The target is a DUF6966 domain-containing protein from Alphaproteobacteria.

Target sequence: MKPPNLHPDLVDFMESLTHLEKLLAQHEKGHWLKKVRRVRQIAENSDGYCVQLFLGLYGGMGSFNDLVLDAPASANDLLHRERRRAYELAQVLR

Starting antibody Fv, numbered sequentially along each chain: VH: EVQLVQSGAEVKKPGESLKISCKGSGYDFEFDPVGWVRQMPGKGLEWMGYIFTYFPEIRYSEKFKVQVTISADKSISTAYLQWSSLKASDTAMYYCAREKLTSPRTTALDVWGQGTLVTVSS VL: DIVMTQTPLSLSVTPGQPASISCRSSQSLAWSGGHNALHWYLQKPGQSPQLLIYEASKRASGVPDRFSGSGSGTDFTLKISRVEAEDVGVYYCMQNKQRLSTFGQGTKVEIK

A model of the two together, with the target as the first chain:
């Protein structure tokens, strides 16, 4: 059952964070996993700071958006889709 | 070539169980959801839910979440739709379809199975 | 949740003439960047449904350019500029906001 009174976009953002965490836990297991896991944890505490933290991952060369997993093409396609989804949801929620 | 091939037609009596299948080929099965769609005789399409085997994640339309079970065995690229106790009102054509991401927040049913006709009668 | 309402439910068209089908949602299907979570499908007699239009206005692969989609938010339209015999069937709109889908009731298109 969905939590009552949560904005649907926040629910979707948290879902995308969970999906990203799974991908990173399976294929990266390092720096980006730790950062995304932290953002998700903050989001679970209903702390709006999670949006700012997530958007902060997209700064400069070597940012989260530049990450390519050592994994099959399909896994990287899914990373791309979930990364874009989370980013666009974060923009709506800021 | 991306294909979804469904199990054959079923004729059942009320109260019997049933599990129908949908086998995907030509793509990485676990990385796109498989959706299920019901079409009652002479009626329109009704989305029932999907399974995304990678995470894993299953979602149901509210109408169907207590009526059916969606599952999969990704080792054989196969999704399933299952009833524990069929009713006459379950008589319908059941389609599976691949849910392909078209934008960051939406999917479309881009490849469809041929359908499985389920007939439940006394 | 989101209700999709199609009009008309049935349409009889002279060959070569245009056809227009309306789809209305109970909630906005728009999200960031002007994208709409609205797709159109055609089910020809005796066949599985097929994707025609995705994201309100984009044609699926192999779909002739006589099919076009427009609209945003809550109001969407599918147009066939010149109906041909192969276009007969039932047309469905479908919303897919937040990966939960709902079909409209369908519009049956026939040649008269």
């Amino acid at each position: 059952m969905k939590p009552p009174n949560l904005h649907p976009d926040l629910v979707d953002f948290m879902e995308s964070l969970t999906h990203l965490e799974k991908l990173l836990a399976q294929h990266e297991k390092g720096h980006w996993l730790k950062k995304v896991r932290r953002v998700r944890q903050i989001a679970e505490n209903s702390d709006g700071y999670c949006v700012q933290l997530f958007l902060g991952l997209y700064g400069g060369m070597g940012s989260f958006n530049d990450l390519v997993l050592d994994a099959p093409a399909s896994a990287n396609d899914l990373l791309h889709r979930e990364r874009r989804r989370a980013y666009e949801l974060a923009q709506v929620l800021r | 070539e991306v294909q979804l091939v469904q199990s054959g037609a079923e004729v059942k009596k009320p109260g019997e169980s049933l599990k129908i299948s949908c086998k995907g080929s030509g793509y990485d099965f676990e990385f796109d959801p498989v959706g299920w769609v019901r079409q009652m005789p002479g009626k329109g399409l009704e989305w029932m839910g999907y399974i995304f085997t990678y995470f894993p994640e299953i979602r149901y339309s509210e109408k169907f979440k207590v009526q059916v079970t969606i599952s999969a065995d990704k080792s054989i690229s196969t999704a399933y739709l299952q009833w524990s106790s069929l009713k006459a009102s379950d008589t319908a054509m059941y389609y599976c379809a691949r849910e392909k991401l078209t934008s960051p927040r939406t999917t479309a049913l881009d490849v469809w199975g041929q359908g499985t006709l389920v007939t439940v009668s006394s | 949740d989101i209700v999709m309402t199609q009009t008309p439910l049935s349409l009889s068209v002279t060959p070569g003439q245009p056809a227009s089908i309306s789809c209305r949602s109970s909630q906005s299907l728009a999200w960031s960047g002007g994208h709409n979570a609205l797709h159109w499908y055609l089910q020809k007699p005796g066949q599985s449904p097929q994707l025609l239009i995705y994201e309100a206005s984009k044609r699926a692969s192999g779909v002739p350019d006589r099919f076009s989609g427009s609209g945003s938010g809550t109001d969407f339209t599918l147009k066939i500029s010149r109906v041909e015999a192969e276009d007969v069937g039932v047309y469905y709109c479908m919303q897919n906001k937040q990966r939960l889908s709902t079909f409209g009731q369908g519009t049956k298109v026939e040649i008269k």

All structures and binding effects here are computational predictions, with no experimental measurements behind them.

Step 1 makes the substitution L:R99Y (H: and L: mark the binder's heavy and light chains, and target residues have no prefix). L:Arg99, in CDR-L3, lies against Arg85 despite their shared positive charge. The predicted effect on binding is unfavorable, and the starting sequence remains the working design. The variant cannot be placed reliably on the target, so the cause is unclear, but removing an apparent repulsion is not enough to help.

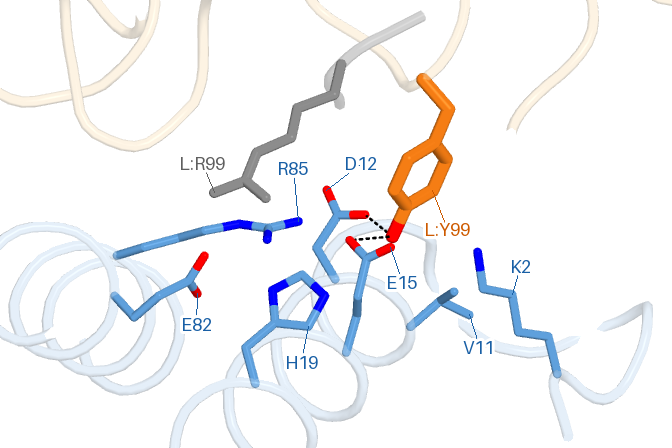
L:R99Y near Asp12, Glu15 and Arg85, with the old side chain gray, the new one orange and target residues blue. These views use one predicted model apiece and draw its polar contacts as dashes; the text counts only contacts that most of the models share.

Step 2 makes H:R105T in CDR-H3, where the arginine forms a salt bridge with Asp9 and rests against Arg85 and Leu89. In predicted binding, the advantage goes to the working design. No dependable pose emerges for the variant. A short, neutral threonine can neither form the salt bridge nor cover as much surface, and either loss may matter.

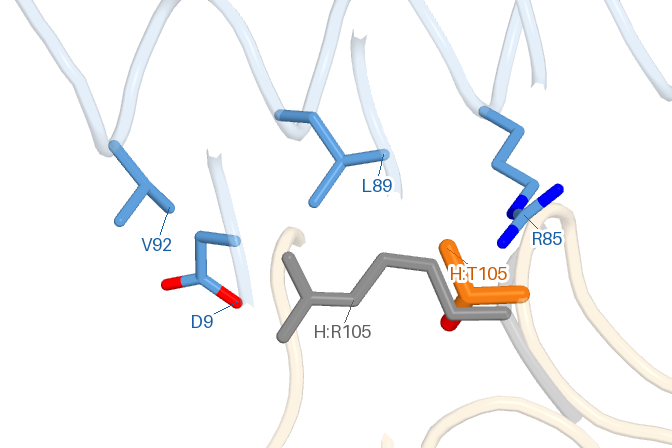
H:R105T overlaid on the working design's pose, with Asp9, Arg85 and Leu89.

Step 3 combines H:F55Q and L:S32K. H:Phe55, in CDR-H2, sits against His19, Lys22 and Leu78, while L:Ser32, in CDR-L1, only grazes Glu88 and Val92. Following these substitutions, predicted binding is reduced, and neither is kept. The variant's contacts are uncertain. Losing a well-packed aromatic ring is a plausible cause, but its effect cannot be separated from that of the added lysine.

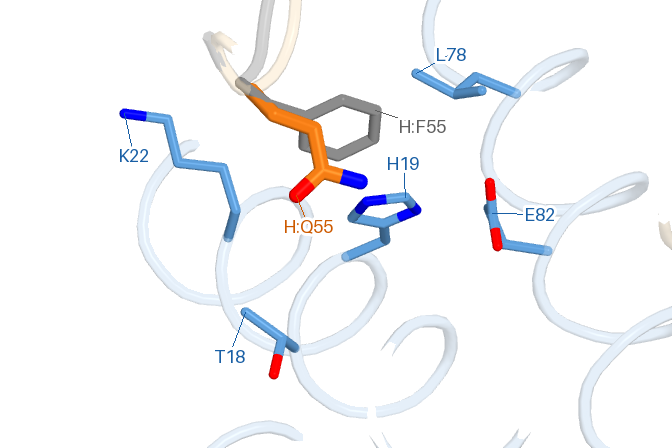
H:F55Q overlaid on the working design's pose, with His19, Lys22 and Leu78.

Step 4 makes H:E57T in CDR-H2. The glutamate hydrogen-bonds to His19 but lies close to Glu15, another negative charge. The variant is expected to bind about as tightly as the working design, which stays unchanged.

H:Thr57 keeps the hydrogen bond and fits against Glu15 and His19. Nearby, H:Tyr50 gains a hydrogen bond to Glu15, the H:Pro56 backbone gains one to Lys22, and H:Phe55 reaches Leu23. However, H:Asp28 loses its hold on Ser74, and H:Tyr54 its hydrogen bond to Gln26. The gains and losses may cancel.

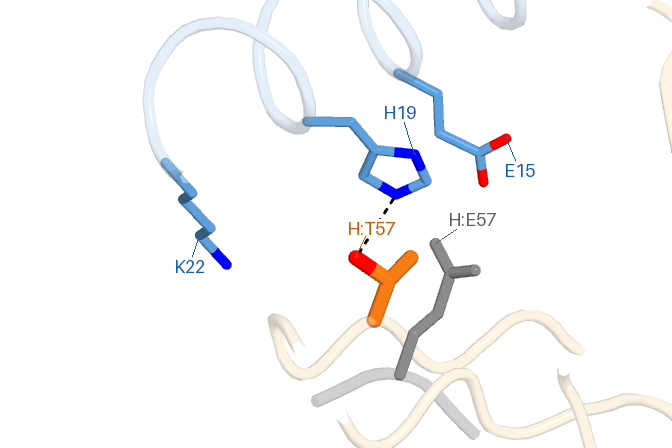
H:E57T with Glu15, His19 and Lys22.

Step 5 makes H:L101Y in CDR-H3, where the leucine leans on Arg81. The variant is predicted to bind more tightly and becomes the working design. H:Tyr101 meets the same arginine, and its flat ring probably suits the guanidinium group better than a branched aliphatic side chain does. The other shifts offer no obvious benefit: H:Arg105 comes close to Arg85, and packing is lost between H:Asp28 and Ser74 and between H:Pro104 and Glu88.

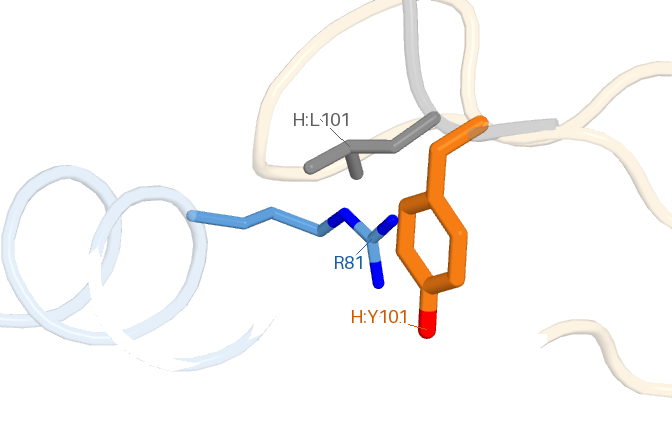
H:L101Y beside Arg81.

Step 6 makes H:E57H, replacing the glutamate that bonds to His19 near Glu15. Against the working design, computed binding is far worse, and the substitution is dropped. There is no trustworthy pose to inspect. Histidine removes the negative charge, but its ring may be too bulky, or wrongly oriented, to bond with His19 in this space.

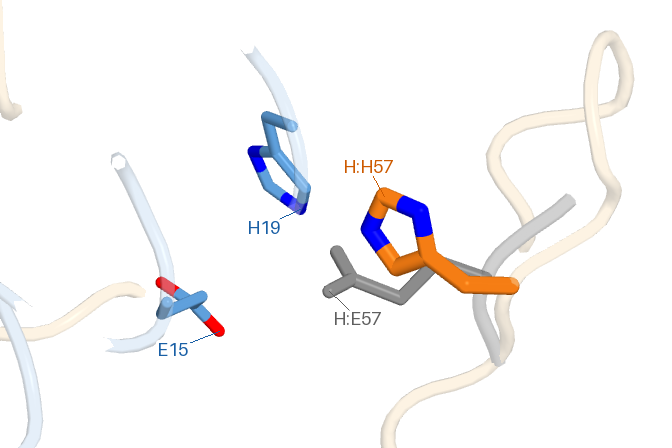
H:E57H overlaid on the working design's pose, with Glu15 and His19.

Step 7 makes H:F31W in CDR-H1, where the phenylalanine covers Ser74, Ala75 and Leu78. The predicted effect is strongly unfavorable, so phenylalanine stays. The variant's placement is uncertain, but the larger indole may not fit against this stretch of helix.

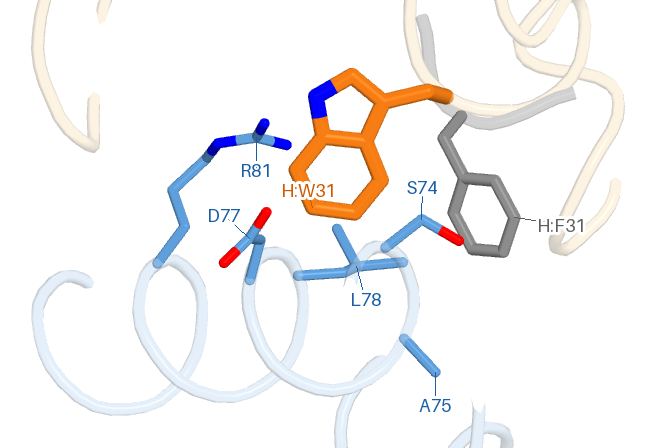
H:F31W with Ser74, Ala75, Leu78 and Arg81.

Step 8 pairs H:F55R with L:W31V. H:Phe55 contacts His19, Lys22 and Leu78, whereas L:Trp31, in CDR-L1, only brushes Asp9 and Asp12 at this stage. The working design has a large advantage in predicted binding and is retained. No clear binding mode is found for the variant. Arginine would bring positive charge near Lys22 and disturb nonpolar packing, though the lost tryptophan may also contribute.

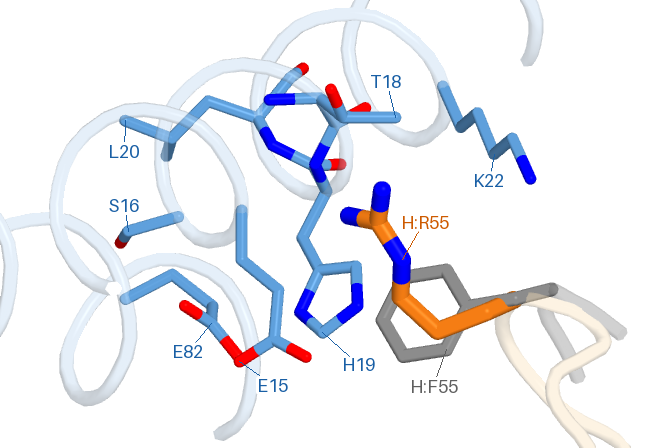
H:F55R overlaid on the working design's pose, with Glu15, His19, Lys22 and Glu82.

Step 9 makes H:F31D, exchanging the ring over Ser74, Ala75 and Leu78 for a short acid. Following this substitution, modelled binding is sharply reduced, and the working design stands. The new contacts cannot be read with confidence. A likely cost is stripping water from a carboxylate next to the nonpolar Ala75 and Leu78.

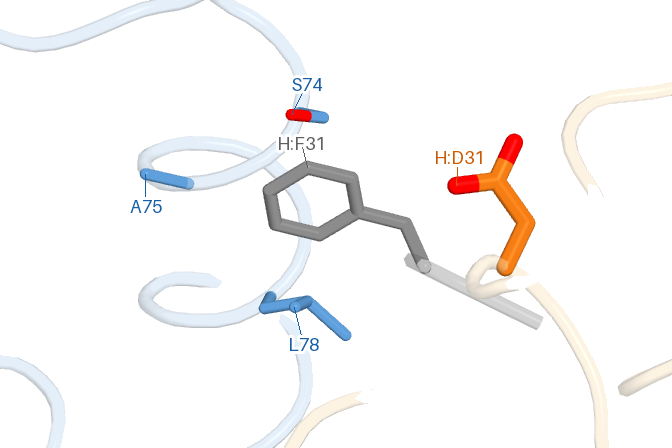
H:F31D with Ser74, Ala75 and Leu78.

Step 10 makes H:F55N alone, replacing the ring that lies among His19, Lys22 and Leu78. This binder is expected to hold the target much less tightly and is set aside. Although its pose is unresolved, the effect can this time be assigned to H:55. A small polar amide probably cannot supply the broad packing surface of phenylalanine.

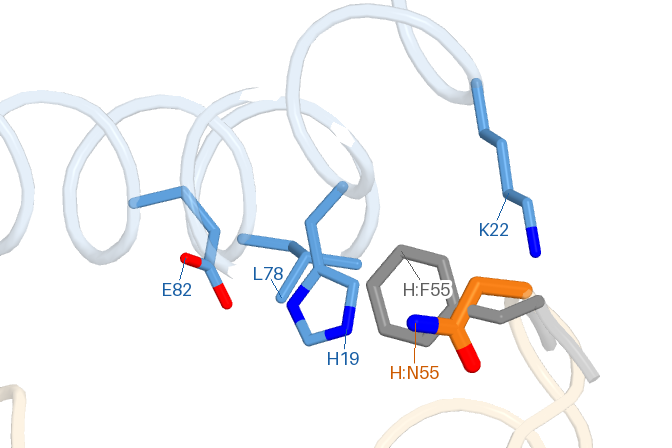
H:F55N overlaid on the working design's pose, with His19, Lys22, Leu78 and Glu82.

Step 11 makes H:E57T again, now with H:Tyr101 present. The outgoing glutamate still bonds to His19 and sits near Glu15. The variant is predicted to bind more tightly and becomes the working design.

H:Thr57 both hydrogen-bonds to His19 and rests against it. H:Tyr50 gains a hydrogen bond to Glu15, H:Arg59 a salt bridge with Asp12, and H:Phe55 contact with Leu23, while H:Arg105 moves away from Arg85. The H:Asp28 bond to Ser74 and the H:Phe31 contact with Ala75 are lost. Threonine plausibly relieves repulsion while preserving the His19 bond, but the tie in step 4 suggests that the benefit depends on the surrounding sequence.

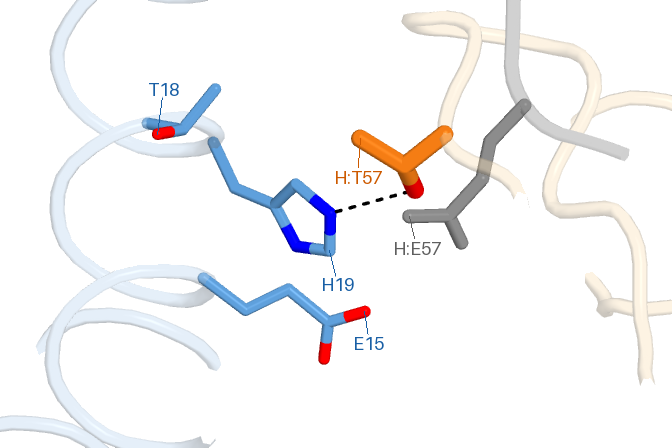
H:E57T with Glu15, Thr18 and His19.

Step 12 makes H:T57I, keeping a branched side chain but removing the hydroxyl that bonds to His19. Computed binding is worse than for the working design, so threonine stays. H:Ile57 still touches His19 but has no hydrogen bond to it. The H:Tyr50 bond to Glu15 and the H:Arg59 salt bridge with Asp12 also disappear, suggesting that shape alone cannot hold this polar network together.

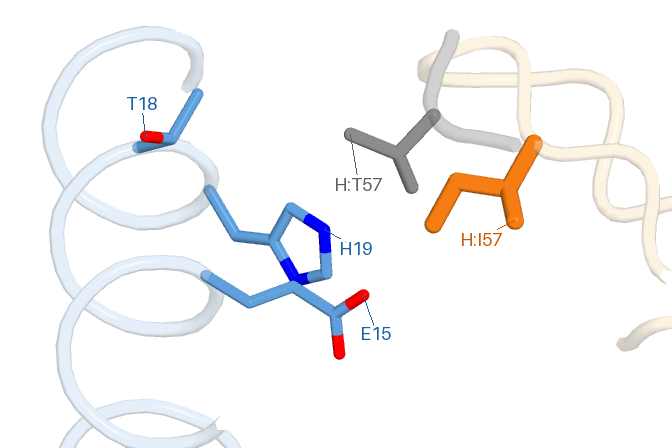
H:T57I with Glu15, Thr18 and His19.

Step 13 combines H:Y54D and L:R99E. H:Tyr54, in CDR-H2, lies against Leu23 and Leu78 and hydrogen-bonds to His27. L:Arg99 has a backbone hydrogen bond to Asp12 and sits near Arg85. The pair is predicted to be strongly unfavorable and is not kept. With no reliable pose, neither substitution can be singled out. Aspartate would put charge against leucines, and glutamate, though complementary to Arg85, could be repelled by Asp12.

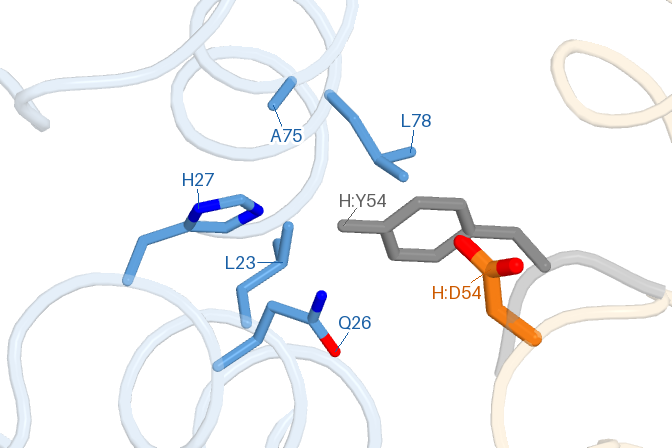
H:Y54D overlaid on the working design's pose, with Leu23, His27 and Leu78.

Step 14 makes H:F31T, where the phenylalanine now contacts Ser74 and Leu78. Predicted binding is roughly a tie, and the working design is unchanged. H:Thr31 still meets Leu78 and adds a backbone hydrogen bond to Arg81. H:Asp32 gains a salt bridge with Arg81, and H:Pro104 regains Glu88. These contacts may offset the loss of the ring, of H:Arg105 packing against Arg85, and of the L:Arg99 bond to Asp12.

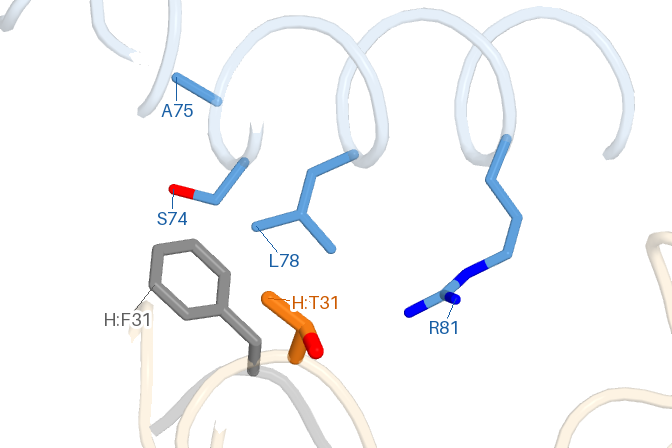
H:F31T with Ser74, Ala75, Leu78 and Arg81.

Step 15 makes H:Y54F, which keeps the ring that meets Leu23 and Leu78 and removes the hydroxyl that bonds to His27. The variant is predicted to bind far more loosely and is discarded. Its pose is uncertain, but so small a chemical change points to the hydroxyl, which may position the ring or satisfy polar neighbors at the edge of the leucine patch.

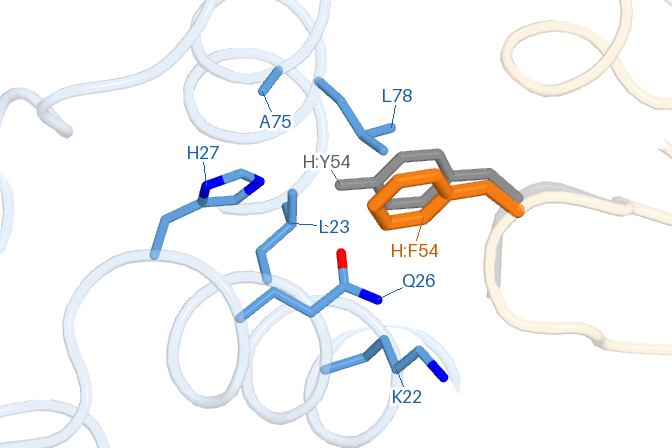
H:Y54F with Leu23, Gln26, His27 and Leu78.

Step 16 makes H:T57A, shortening the side chain that touches and bonds to His19. Relative to the working design, modelled binding is far worse, and threonine is again retained. No well-defined complex results. Alanine gives up both the hydroxyl and some bulk, which may explain why it fares worse than isoleucine.

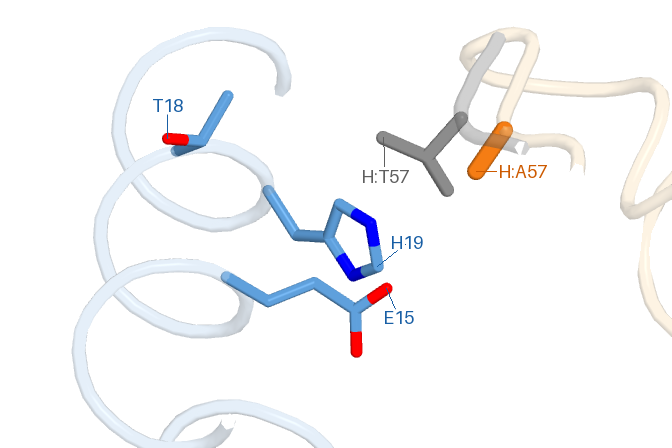
H:T57A with Glu15, Thr18 and His19.

Step 17 makes L:K97L in CDR-L3, where the lysine has only marginal contact with Asp12. Following this substitution, predicted binding is enhanced, and the variant becomes the working design. L:Leu97 is just as peripheral, and the only other change is that H:Pro104 no longer rests on Arg85. The contacts do not explain the gain, though an indirect effect on loop shape is possible.

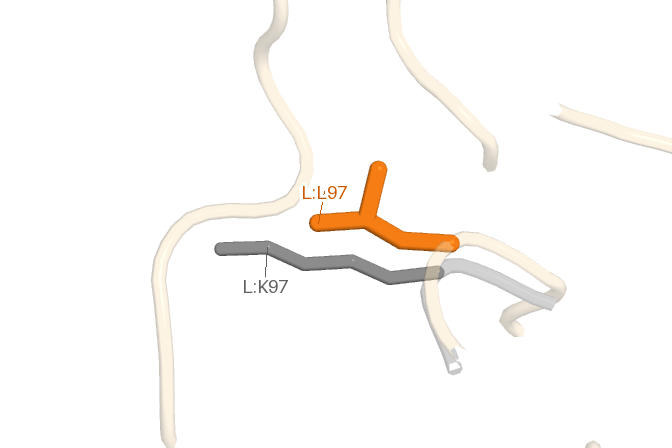
L:K97L, with no target residue close enough to be drawn.

Step 18 combines H:F31T with H:P56Q. H:Phe31 lies against Ser74 and Leu78, and H:Pro56, in CDR-H2, scarcely reaches Lys22. This binder is expected to hold the target more tightly, and both substitutions are kept.

H:Thr31 again meets Leu78 and bonds through its backbone to Arg81. H:Gln56 makes little contact with Lys22, but neighboring H:Phe55 gains packing against Leu78 and Glu82. Replacing proline may let that loop settle differently. However, H:P56Q is never tested alone, and the tie for H:F31T precedes L:K97L, so the credit belongs to the pair.

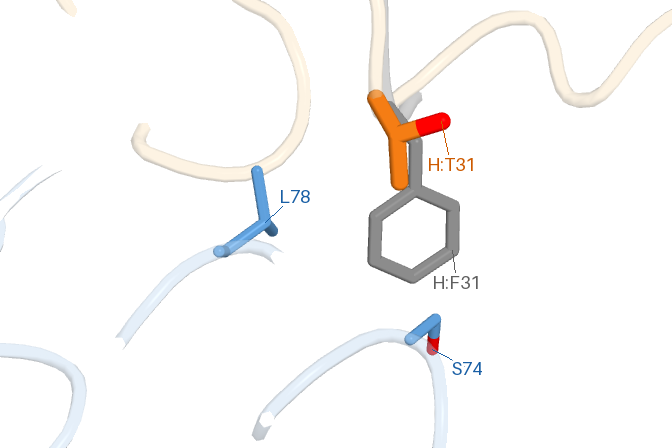
H:F31T with Ser74 and Leu78.

The best design overall is the step 18 variant, which carries H:F31T, H:P56Q, H:E57T, H:L101Y and L:K97L. It ranks far above the start in predicted binding, and its interface is modelled with confidence.

Final sequence: VH: EVQLVQSGAEVKKPGESLKISCKGSGYDFETDPVGWVRQMPGKGLEWMGYIFTYFQTIRYSEKFKVQVTISADKSISTAYLQWSSLKASDTAMYYCAREKYTSPRTTALDVWGQGTLVTVSS VL: DIVMTQTPLSLSVTPGQPASISCRSSQSLAWSGGHNALHWYLQKPGQSPQLLIYEASKRASGVPDRFSGSGSGTDFTLKISRVEAEDVGVYYCMQNLQRLSTFGQGTKVEIK

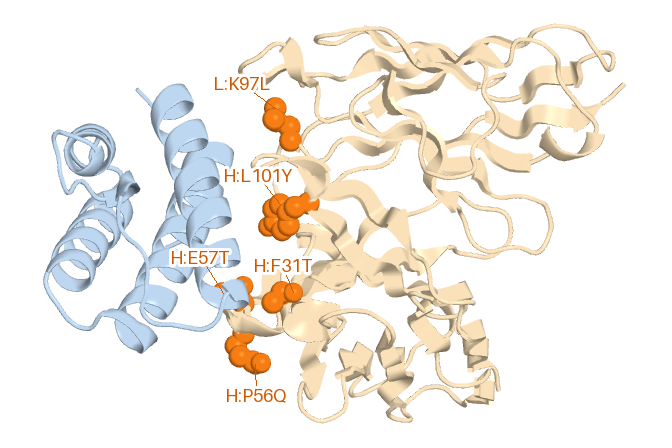
The whole final complex, with the target pale blue, the binder pale orange and side chains that differ from the start as orange spheres.

The predictions favor a binder that lays aromatic CDR-H2 side chains across the target's helices. H:Phe52, H:Tyr54 and H:Phe55 together cover His19, Lys22, Leu23 and Leu78. Phenylalanine is preferred at H:55, where every variant with a polar or charged replacement ranks lower. Tyrosine is preferred over phenylalanine at H:54, although its His27 bond is absent from the final model. At H:57 the best fit is threonine, small, neutral and able to bond to His19, alongside H:Tyr50 and H:Arg59, which between them engage Glu15 and Asp12.

Around Arg81, the models favor tyrosine at H:101, accompanied by a salt bridge from H:Asp32 and an uncharged H:31, either threonine or phenylalanine, against Leu78. The arginines at H:105 and L:99 are preferred to the replacements tried, even though each can lie near Arg85. Leucine is favored over lysine at L:97 for no evident contact reason, and glutamine at H:56 is supported only together with H:Thr31. The predictions argue against tryptophan or aspartate at H:31, against histidine, isoleucine or alanine at H:57, and against giving up either the H:Tyr54 hydroxyl or the H:Phe55 ring.